Designing an antibody Fv against Cedecea neteri acyl carrier protein

The binder covers a mostly helical surface of acyl carrier protein from Cedecea neteri. At the start, its heavy variable domain (VH) lies across a patch of leucine, valine and small polar residues, while its light variable domain (VL) reaches a neighbouring pair of aspartates.

Target sequence: MYAKLYTAIANTIADAKDLSLEDVTEETTLSELELDSLDYVEITVLVKREFGITINFAKSVKSTDITLKEFCSSILSV

Starting binder: VH: EVQLVESGGGLVQPGGSLRLSCAASGFTLNDYLMHWVRQAPGKGLEWVGWIFAEIDITDYADSVKGRFTISADTSKNTAYLQMNSLRAEDTAVYYCARSEDGLDYWGQGTLVTVSS VL: DIQMTQSPSSLSASVGDRVTITCRASQDIKYYLAWYQQKPGKAPKLLIYSRDKLQSGVPSRFSGSGSGTDFTLTISSLQPEDFATYYCQQYKRNPFTFGQGTKVEIK

Here is the predicted structure of the unmutated complex.
């Protein structure tokens, strides 16, 4: 589940931000990706459509200094 | 069937306020980006802003930022555009539209006239 | 902001003609481009999204092409109901922006 979620989110970010997948890693922080409001909407729609999960941003993102690994793990934790 | 119906347009003086409504039917509003797009008489289309009600995120064009507020009431399946500090250049037909990819459904528009 | 420039601003053509409208973005927008048709007194109607994908219910005489910064809407055989103004729009980045429009008149 984690690997599929991470891959889907990383691909979406890379496409939206014109980054190579090599530049989007588990250790990359949300702040380093410079995500904007539209990017967060696209991630939310993707995760709901593909995984049936509604992201709770207040729980999952307490700081944009978290890594993509931490973000994805938080989405999967109850 | 998917429908969007705008209401609340009218004549207002400069500096005044007006609230537009966009009643949606045939789909769940919070599953989509809901946009406001305006068209001044005889002019082209100008994006005003959007809301993604699922997580209550909005964004706005610079021309309206700080004056206009987009909100939604998901229990009524309705989006709103609160317009404050109105100016003559805000005179336009205001459309609401939804998107997933492209603005696939539009309302018929409501006219806002800002004039002394 | 990404500027969208359409060409031409207006044109006249006969029924059956092939019509081409171009749209140029000031920055690379990849495939995040849509085309709309608007008839007088009506709301715009989505024709093409993601550069080249035909919206459901839109006749196959409409097609989109291009990439990056240069995009084209083609009407392969103009019909009387195609009298309208056409707009391109980028949705790669906020603020979403439209071209200024191309008015198509039927002779």
């Amino acid at each position: 589940m984690y690997a599929k979620l991470y891959t889907a989110i990383a691909n979406t970010i890379a496409d939206a931000k014109d980054l190579s997948l090599e530049d989007v890693t588990e250790e990359t922080t949300l702040s380093e990706l410079e995500l904007d409001s539209l990017d967060y909407v696209e991630i939310t729609v993707l995760v709901k459509r593909e995984f049936g999960i509604t992201i709770n941003f207040a729980k999952s993102v307490k700081s944009t200094d978290i890594t993509l690994k931490e973000f994805c793990s938080s989405i999967l934790s109850v | 069937e998917v429908q969007l119906v705008e209401s609340g347009g009218g004549l207002v003086q400069p500096g005044g306020s007006l609230r537009l409504s966009c009643a949606a039917s045939g789909f769940t509003l919070n599953d989509y980006l809901m946009h406001w797009v305006r068209q001044a008489p005889g002019k082209g289309l100008e994006w005003v802003g959007w809301i993604f009600a699922e997580i209550d995120i909005t964004d706005y064009a610079d021309s309206v930022k700080g004056r206009f507020t987009i909100s939604a009431d998901t229990s009524k399946n309705t989006a709103y555009l609160q317009m404050n500090s109105l100016r003559a250049e805000d005179t336009a037909v205001y459309y609401c539209a939804r998107s997933e990819d492209g603005l696939d459904y539009w309302g018929q528009g409501t006219l806002v006239t800002v004039s002394s | 902001d990404i500027q969208m420039t359409q060409s031409p601003s207006s044109l006249s053509a006969s029924v059956g003609d092939r019509v081409t409208i171009t749209c140029r973005a000031s920055q690379d927008i990849k495939y995040y481009l849509a085309w709309y048709q608007q008839k007088p007194g009506k709301a715009p109607k989505l024709l093409i999204y993601s550069r080249d994908k035909l919206q459901s219910g839109v006749p196959s005489r409409f097609s989109g092409s291009g990439s990056g910064t240069d995009f084209t809407l083609t009407i392969s055989s103009l019909q009387p109901e195609d009298f309208a103004t056409y707009y391109c729009q980028q949705y790669k980045r906020n603020p979403f922006t439209f071209g200024q429009g191309t008015k198509v008149e039927i002779k």

The structures and binding effects here are all informed guesses from a computation, not measurements. Numbering is sequential along each chain. Each mutant is made from the template, the best design so far, and compared with it.

1. Problem: Is VH Ile55His/VL Tyr32Asn an improvement over the template? Solution: No, it is predicted to be a step backward. In the template, VH Ile55 rests against target Thr44 and Phe57, and VL Tyr32 hydrogen-bonds to target Asp15. The mutant cannot be placed reliably. Polar histidine may suit the greasy site poorly, but either mutation could be responsible.

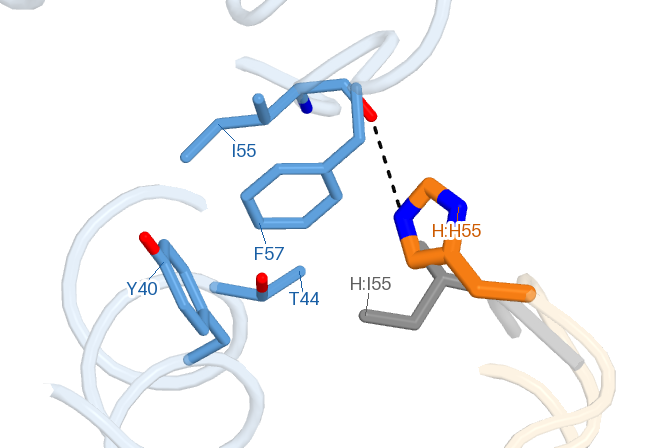
VH Ile55His is shown with the old side chain in gray, the new one in orange, and target Tyr40, Thr44, Ile55 and Phe57 in blue. Throughout, dashed lines are the polar contacts of just the one model drawn; the discussion ignores those that don't recur across predictions.

2. Problem: How does VH Thr58Ser/VL Tyr32Phe/VL Tyr91Ser alter the interaction? Solution: It leaves predicted binding about the same. Lacking a hydroxyl, VL Phe32 leans on target Asp15 instead of hydrogen-bonding to it, while the other two positions remain peripheral. A new salt bridge from VH Asp101 to target Arg49 may offset one lost between VL Lys30 and target Asp18.

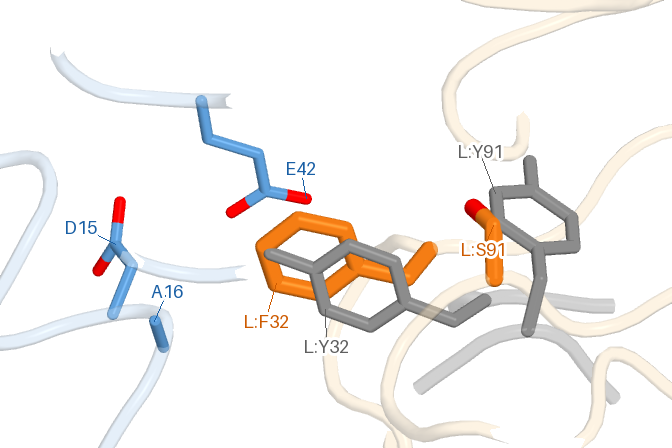
VL Tyr32Phe/Tyr91Ser is shown with target Asp15, Ala16 and Glu42.

3. Problem: VH Glu54Asp/VL Tyr31Arg: keep or toss? Solution: Either; modelled binding is similar, so the template stays. The shorter VH Asp54 still pairs with target Lys48 but loses target Thr54, and VL position 31 gives up its hydrogen bond to target Asp15. New links from VL Arg93 to target Ala16, Asp36 and Asp39 may compensate.

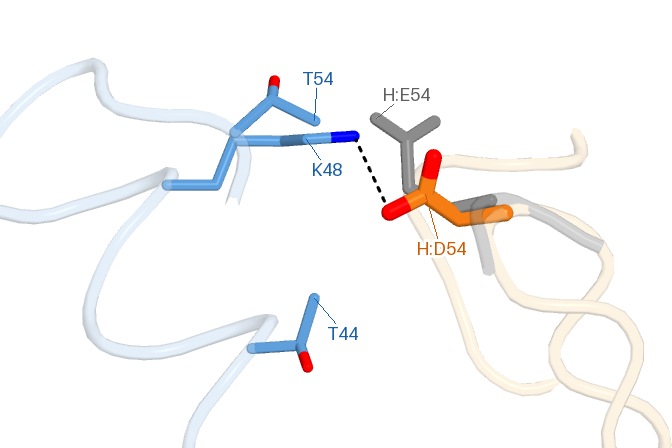
VH Glu54Asp is shown with target Thr44, Lys48 and Thr54.

4. Problem: Is binding increased, decreased or unchanged by VL Tyr32Lys? Solution: Increased, by prediction, and this mutant becomes the template. A hydrogen bond to target Asp15 gives way to a salt bridge with target Glu42, suggesting that positive charge suits this acidic area. VL Lys92 also takes over from VL Lys30 in bonding to the target Asp15 backbone.

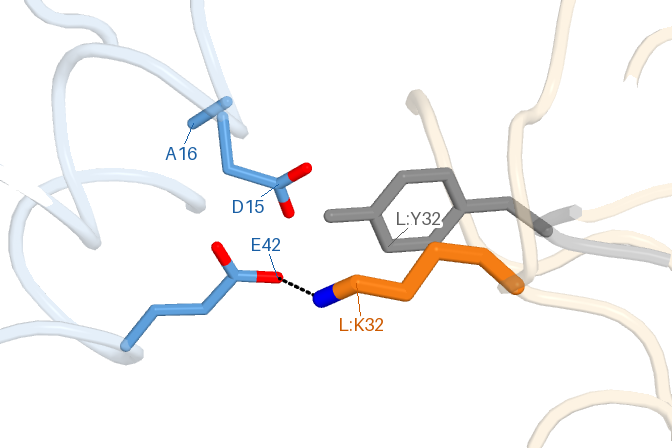
VL Tyr32Lys is shown with target Asp15, Ala16 and Glu42.

5. Problem: Does VH Asp31Thr/VL Asn94Trp improve on the template? Solution: No, binding is expected to weaken. Neutral threonine cannot reproduce the salt bridge from VH Asp31 to target Lys48, and tryptophan may be too bulky where VL Asn94 brushes target Ser37 and Leu38. No dependable complex emerges to test either explanation.

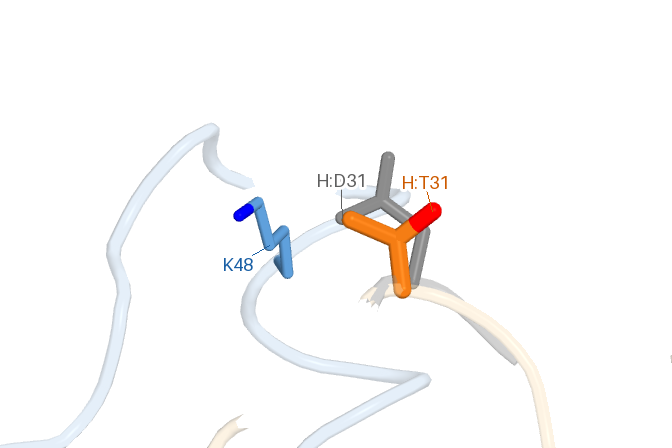
VH Asp31Thr is shown with target Lys48.

6. Problem: What does VH Leu33Ile/VL Arg93Leu do to the interaction? Solution: The predicted interaction is diminished. VH position 33 meets target Val41 before and after, and VL position 93 only grazes target Leu38 in both, so the contacts do not explain the decline. Losing a positive charge near an acidic surface is one possibility.

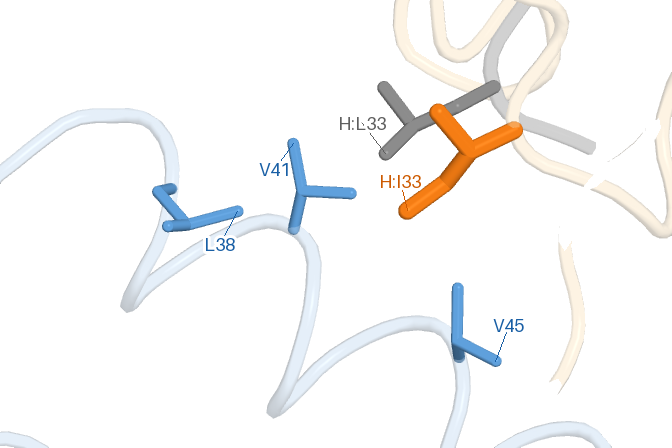
VH Leu33Ile is shown with target Leu38, Val41 and Val45.

7. Problem: VH Ile57Ala: keep or toss? Solution: Either; computed binding is on par, and the template stands. Alanine gives up packing against target Ser37 and scarcely reaches target Val41. VH Ile55 now settles against that valine, perhaps making up the difference.

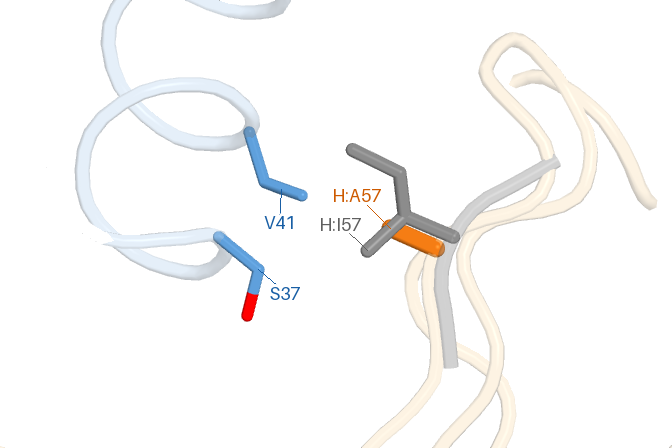
VH Ile57Ala is shown with target Ser37 and Val41.

8. Problem: Does VH Phe52Met/VL Lys30Arg leave binding increased, decreased or unchanged? Solution: Essentially unchanged in the prediction. VH Met52 holds target Val41 and Val45 but loses Thr44, and VH Ile57 leaves target Ser37. VL Arg30 keeps the salt bridge to target Asp18 and, like VL Lys32, adds one to target Asp15. Polar gains may balance lost packing.

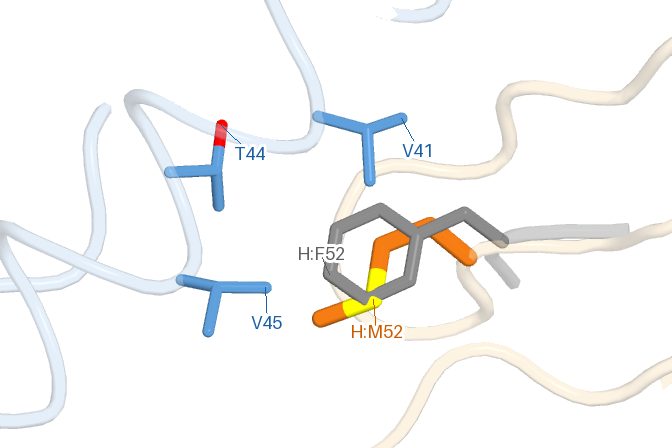
VH Phe52Met is shown with target Val41, Thr44 and Val45.

9. Problem: Is VH Ile57Trp/VL Tyr91Phe an improvement? Solution: No, it is a predicted setback. In the template, VH Ile57 lies against target Ser37, while VL Tyr91 hardly reaches target Leu38. The mutant's position on the target is uncertain, so crowding by the large, rigid tryptophan is only a guess.

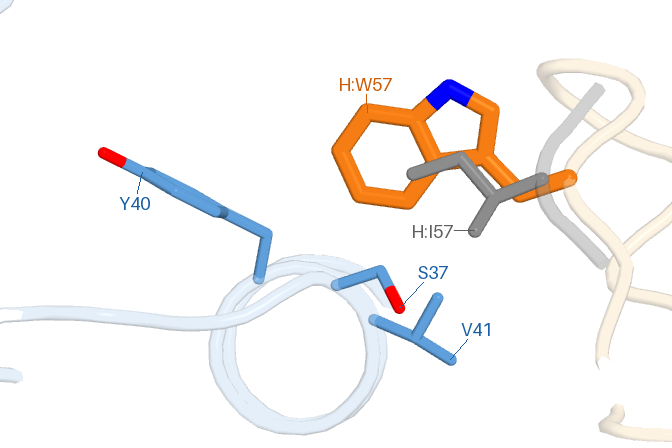
VH Ile57Trp is shown with target Ser37, Tyr40 and Val41.

10. Problem: How does VH Trp50Tyr/VL Arg93Met alter the interaction? Solution: Its modelled strength stays about level. VH Trp50 covers target Ser37, Leu38 and Val41, whereas tyrosine hydrogen-bonds to that serine and the leucine's backbone, apparently a fair exchange. VL position 93 still just skims target Leu38, and losing its charge brings no net penalty in this pairing.

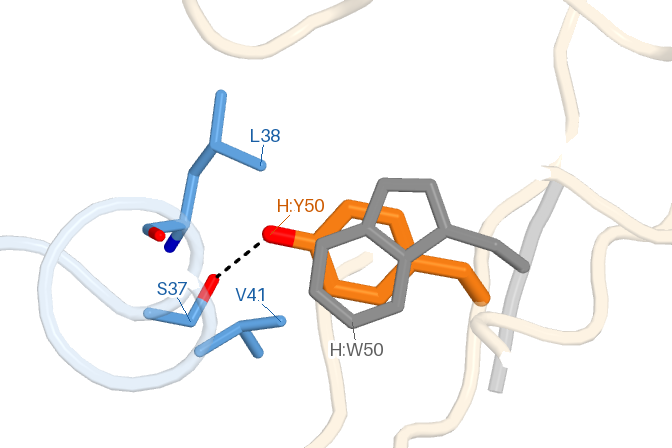
VH Trp50Tyr is shown with target Ser37, Leu38 and Val41.

11. Problem: VH Phe52Tyr/VL Tyr31Gly: keep or toss? Solution: Either; expected binding is much the same, and the template is retained. VH Tyr52 preserves the aromatic packing against target Val41, Thr44 and Val45. Glycine removes the hydrogen bond and packing between VL Tyr31 and target Asp15, suggesting that these are dispensable.

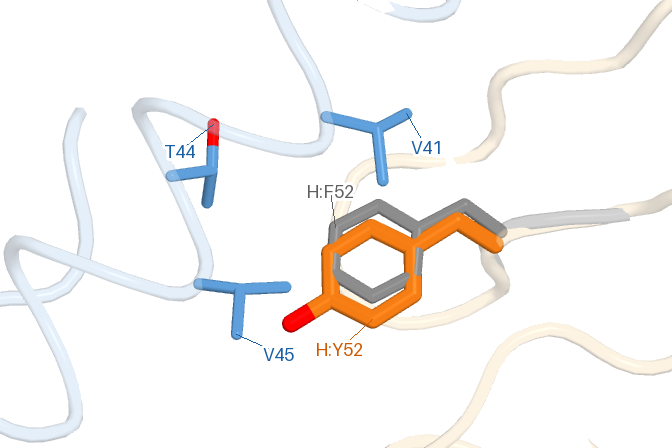
VH Phe52Tyr is shown with target Val41, Thr44 and Val45.

12. Problem: Is binding increased, decreased or unchanged by VH Glu54Pro/VL Asn94Gln? Solution: Decreased, as computed. In this template VH Glu54 rests on target Thr54, and VL Asn94 lightly touches target Ser37 and Leu38. Proline removes a charge and may distort the loop, but the mutant has no trustworthy bound arrangement, and glutamine could also be responsible.

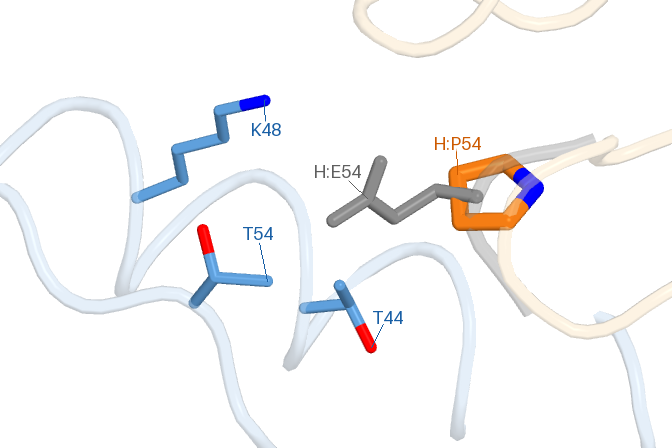
VH Glu54Pro, laid onto the template's pose, is shown with target Thr44, Lys48 and Thr54.

13. Problem: Does VH Ile57Met/VL Lys92Arg improve on the template? Solution: Yes, predicted binding improves, and both mutations are carried forward. Flexible VH Met57 keeps target Ser37 and also reaches Tyr40. VL Arg92 retains the salt bridge to target Asp18 and the hydrogen bonds to the backbone of target Asp15 and Ala16, adding packing against that alanine. Elsewhere, VH Ile55 gains target Val41 and VL Tyr31 loses its hold on target Asp15. Fuller packing plausibly helps, though neither mutation can be credited alone.

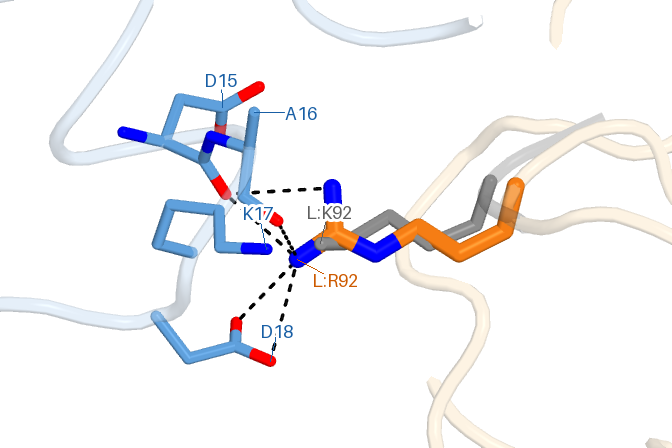
VL Lys92Arg is shown with target Asp15, Ala16, Lys17 and Asp18.

14. Problem: What does VH Leu33Phe/Ile55Ser do to the interaction? Solution: The modelled interaction is diminished. VH Ile55 nestles among target Tyr40, Val41, Thr44 and Phe57, whereas small, polar serine only grazes the valine. VH Phe33 adds target Leu38 to its Val41 contact, and VH Met57 reaches target Val41 and Phe57, but these gains seemingly cannot replace the isoleucine.

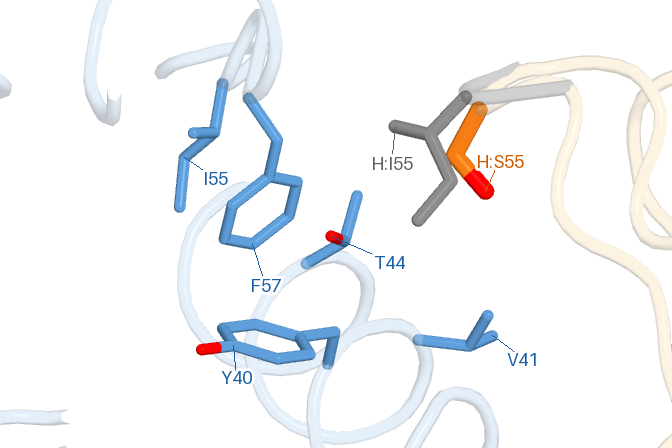
VH Ile55Ser is shown with target Tyr40, Val41, Thr44, Ile55 and Phe57.

15. Problem: VH Asp59Asn/VL Lys30Asn: keep or toss? Solution: Toss; predicted binding worsens. VH Asn59 preserves the hydrogen bond to target Ser37, but VL Asn30 loses the salt bridge to target Asp18 and merely brushes target Asp15. The missing lysine is the likelier cause, although it is not tested separately.

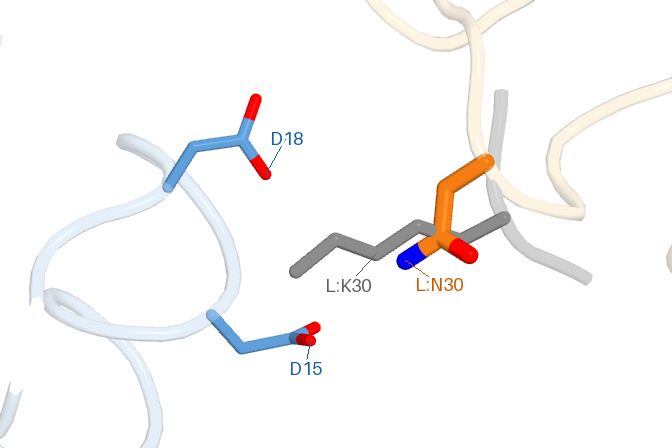
VL Lys30Asn is shown with target Asp15 and Asp18.

16. Problem: Does VH Ile55Val/VL Arg92Tyr/VL Phe96Ile leave binding increased, decreased or unchanged? Solution: Decreased, by prediction. The shorter VH Val55 loses isoleucine's snug fit. VL Tyr92 lies against target Lys17, abandoning the salt bridge to target Asp18 and the backbone hydrogen bonds. VL Ile96 hardly reaches target Leu38, which phenylalanine covers. Any of these losses could matter.

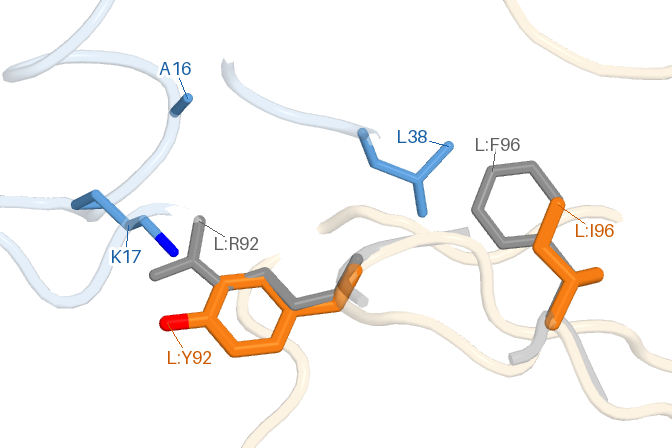
VL Arg92Tyr/Phe96Ile is shown with target Ala16, Lys17 and Leu38, with the template laid onto the mutant's pose.

17. Problem: Is VL Tyr31Glu/Asn94Ser an improvement? Solution: Yes, a computed improvement, making this the template. VL position 31 loses its faint contact with target Asp15, and VL position 94 goes from skimming target Ser37 and Leu38 to skimming only the leucine. The hydrogen bond from VH Asp59 to target Ser37 and the salt bridge from VL Lys32 to target Glu42 disappear, so the contacts do not account for the gain.

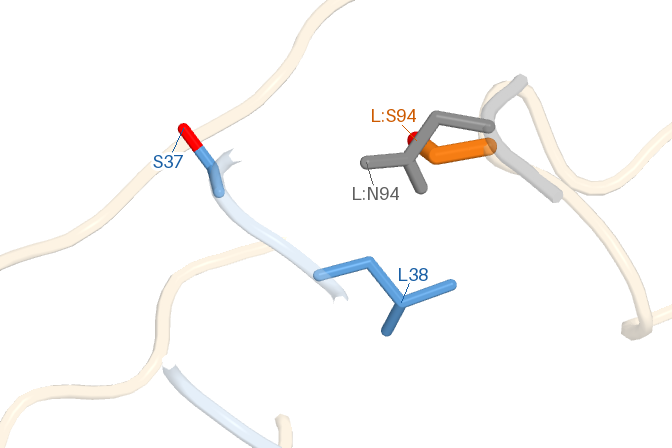
VL Asn94Ser is shown with target Ser37 and Leu38.

18. Problem: How does VH Thr58Tyr/Leu103Met/Asp104Glu alter the interaction? Solution: The predicted interaction is enhanced, and all three mutations are kept. VH position 58 only grazes target Ser37 before and after, while the other two make no lasting target contact. An indirect effect on loop shape is possible, but the contacts offer no explanation.

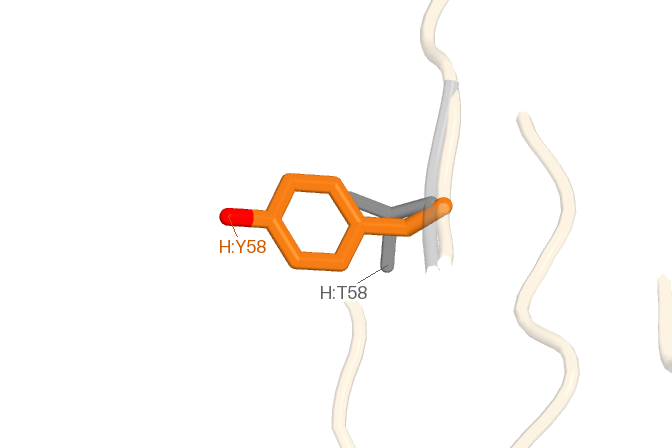
VH Thr58Tyr is shown, with no target residue close enough to draw.

The best design is mutant 18, predicted to bind far better than the starting binder. It carries VH Ile57Met/Thr58Tyr/Leu103Met/Asp104Glu and VL Tyr31Glu/Tyr32Lys/Lys92Arg/Asn94Ser.

Final binder: VH: EVQLVESGGGLVQPGGSLRLSCAASGFTLNDYLMHWVRQAPGKGLEWVGWIFAEIDMYDYADSVKGRFTISADTSKNTAYLQMNSLRAEDTAVYYCARSEDGMEYWGQGTLVTVSS VL: DIQMTQSPSSLSASVGDRVTITCRASQDIKEKLAWYQQKPGKAPKLLIYSRDKLQSGVPSRFSGSGSGTDFTLTISSLQPEDFATYYCQQYRRSPFTFGQGTKVEIK

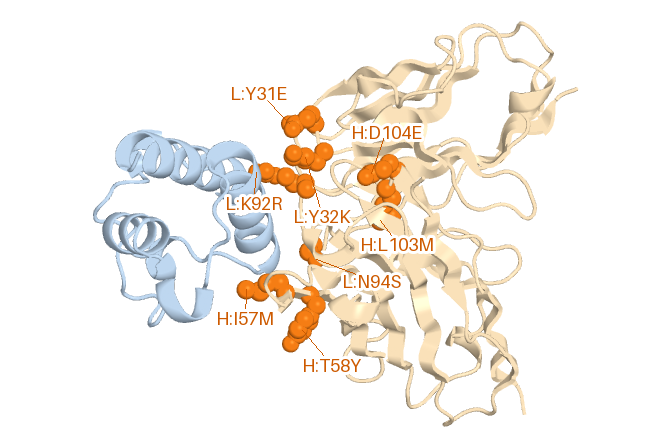
The whole final complex is shown with the target in pale blue, the binder in pale orange, and side chains that differ from the start as orange spheres.

The predictions favor a hydrophobic cover over the target helix from Ser37 to Val45. VH Leu33, Trp50, Phe52, Ile55 and Met57 provide it, together with VL Phe96. Tyrosine appears tolerated at VH 50, and tyrosine or methionine at VH 52. At VH 57, alanine is neutral and flexible methionine accompanies a gain.

Around that core, they favor complementary charges. Acidic VH 31 and 54 face target Lys48, while long, basic side chains at VL 30, 92 and 93 engage the target stretch from Asp15 to Asp18. Lysine at VL 32 is the only mutation predicted to help when tested alone, although its salt bridge does not persist.

The predictions discourage replacing VH Ile55 with a smaller or polar residue, removing the charge at VH 31, VL 30 or VL 92, placing proline at VH 54 or tryptophan at VH 57, enlarging VL 94, and exchanging VH Leu33 or VL Phe96. Each of these cautions comes from combined mutations, so the cost of any one remains an inference.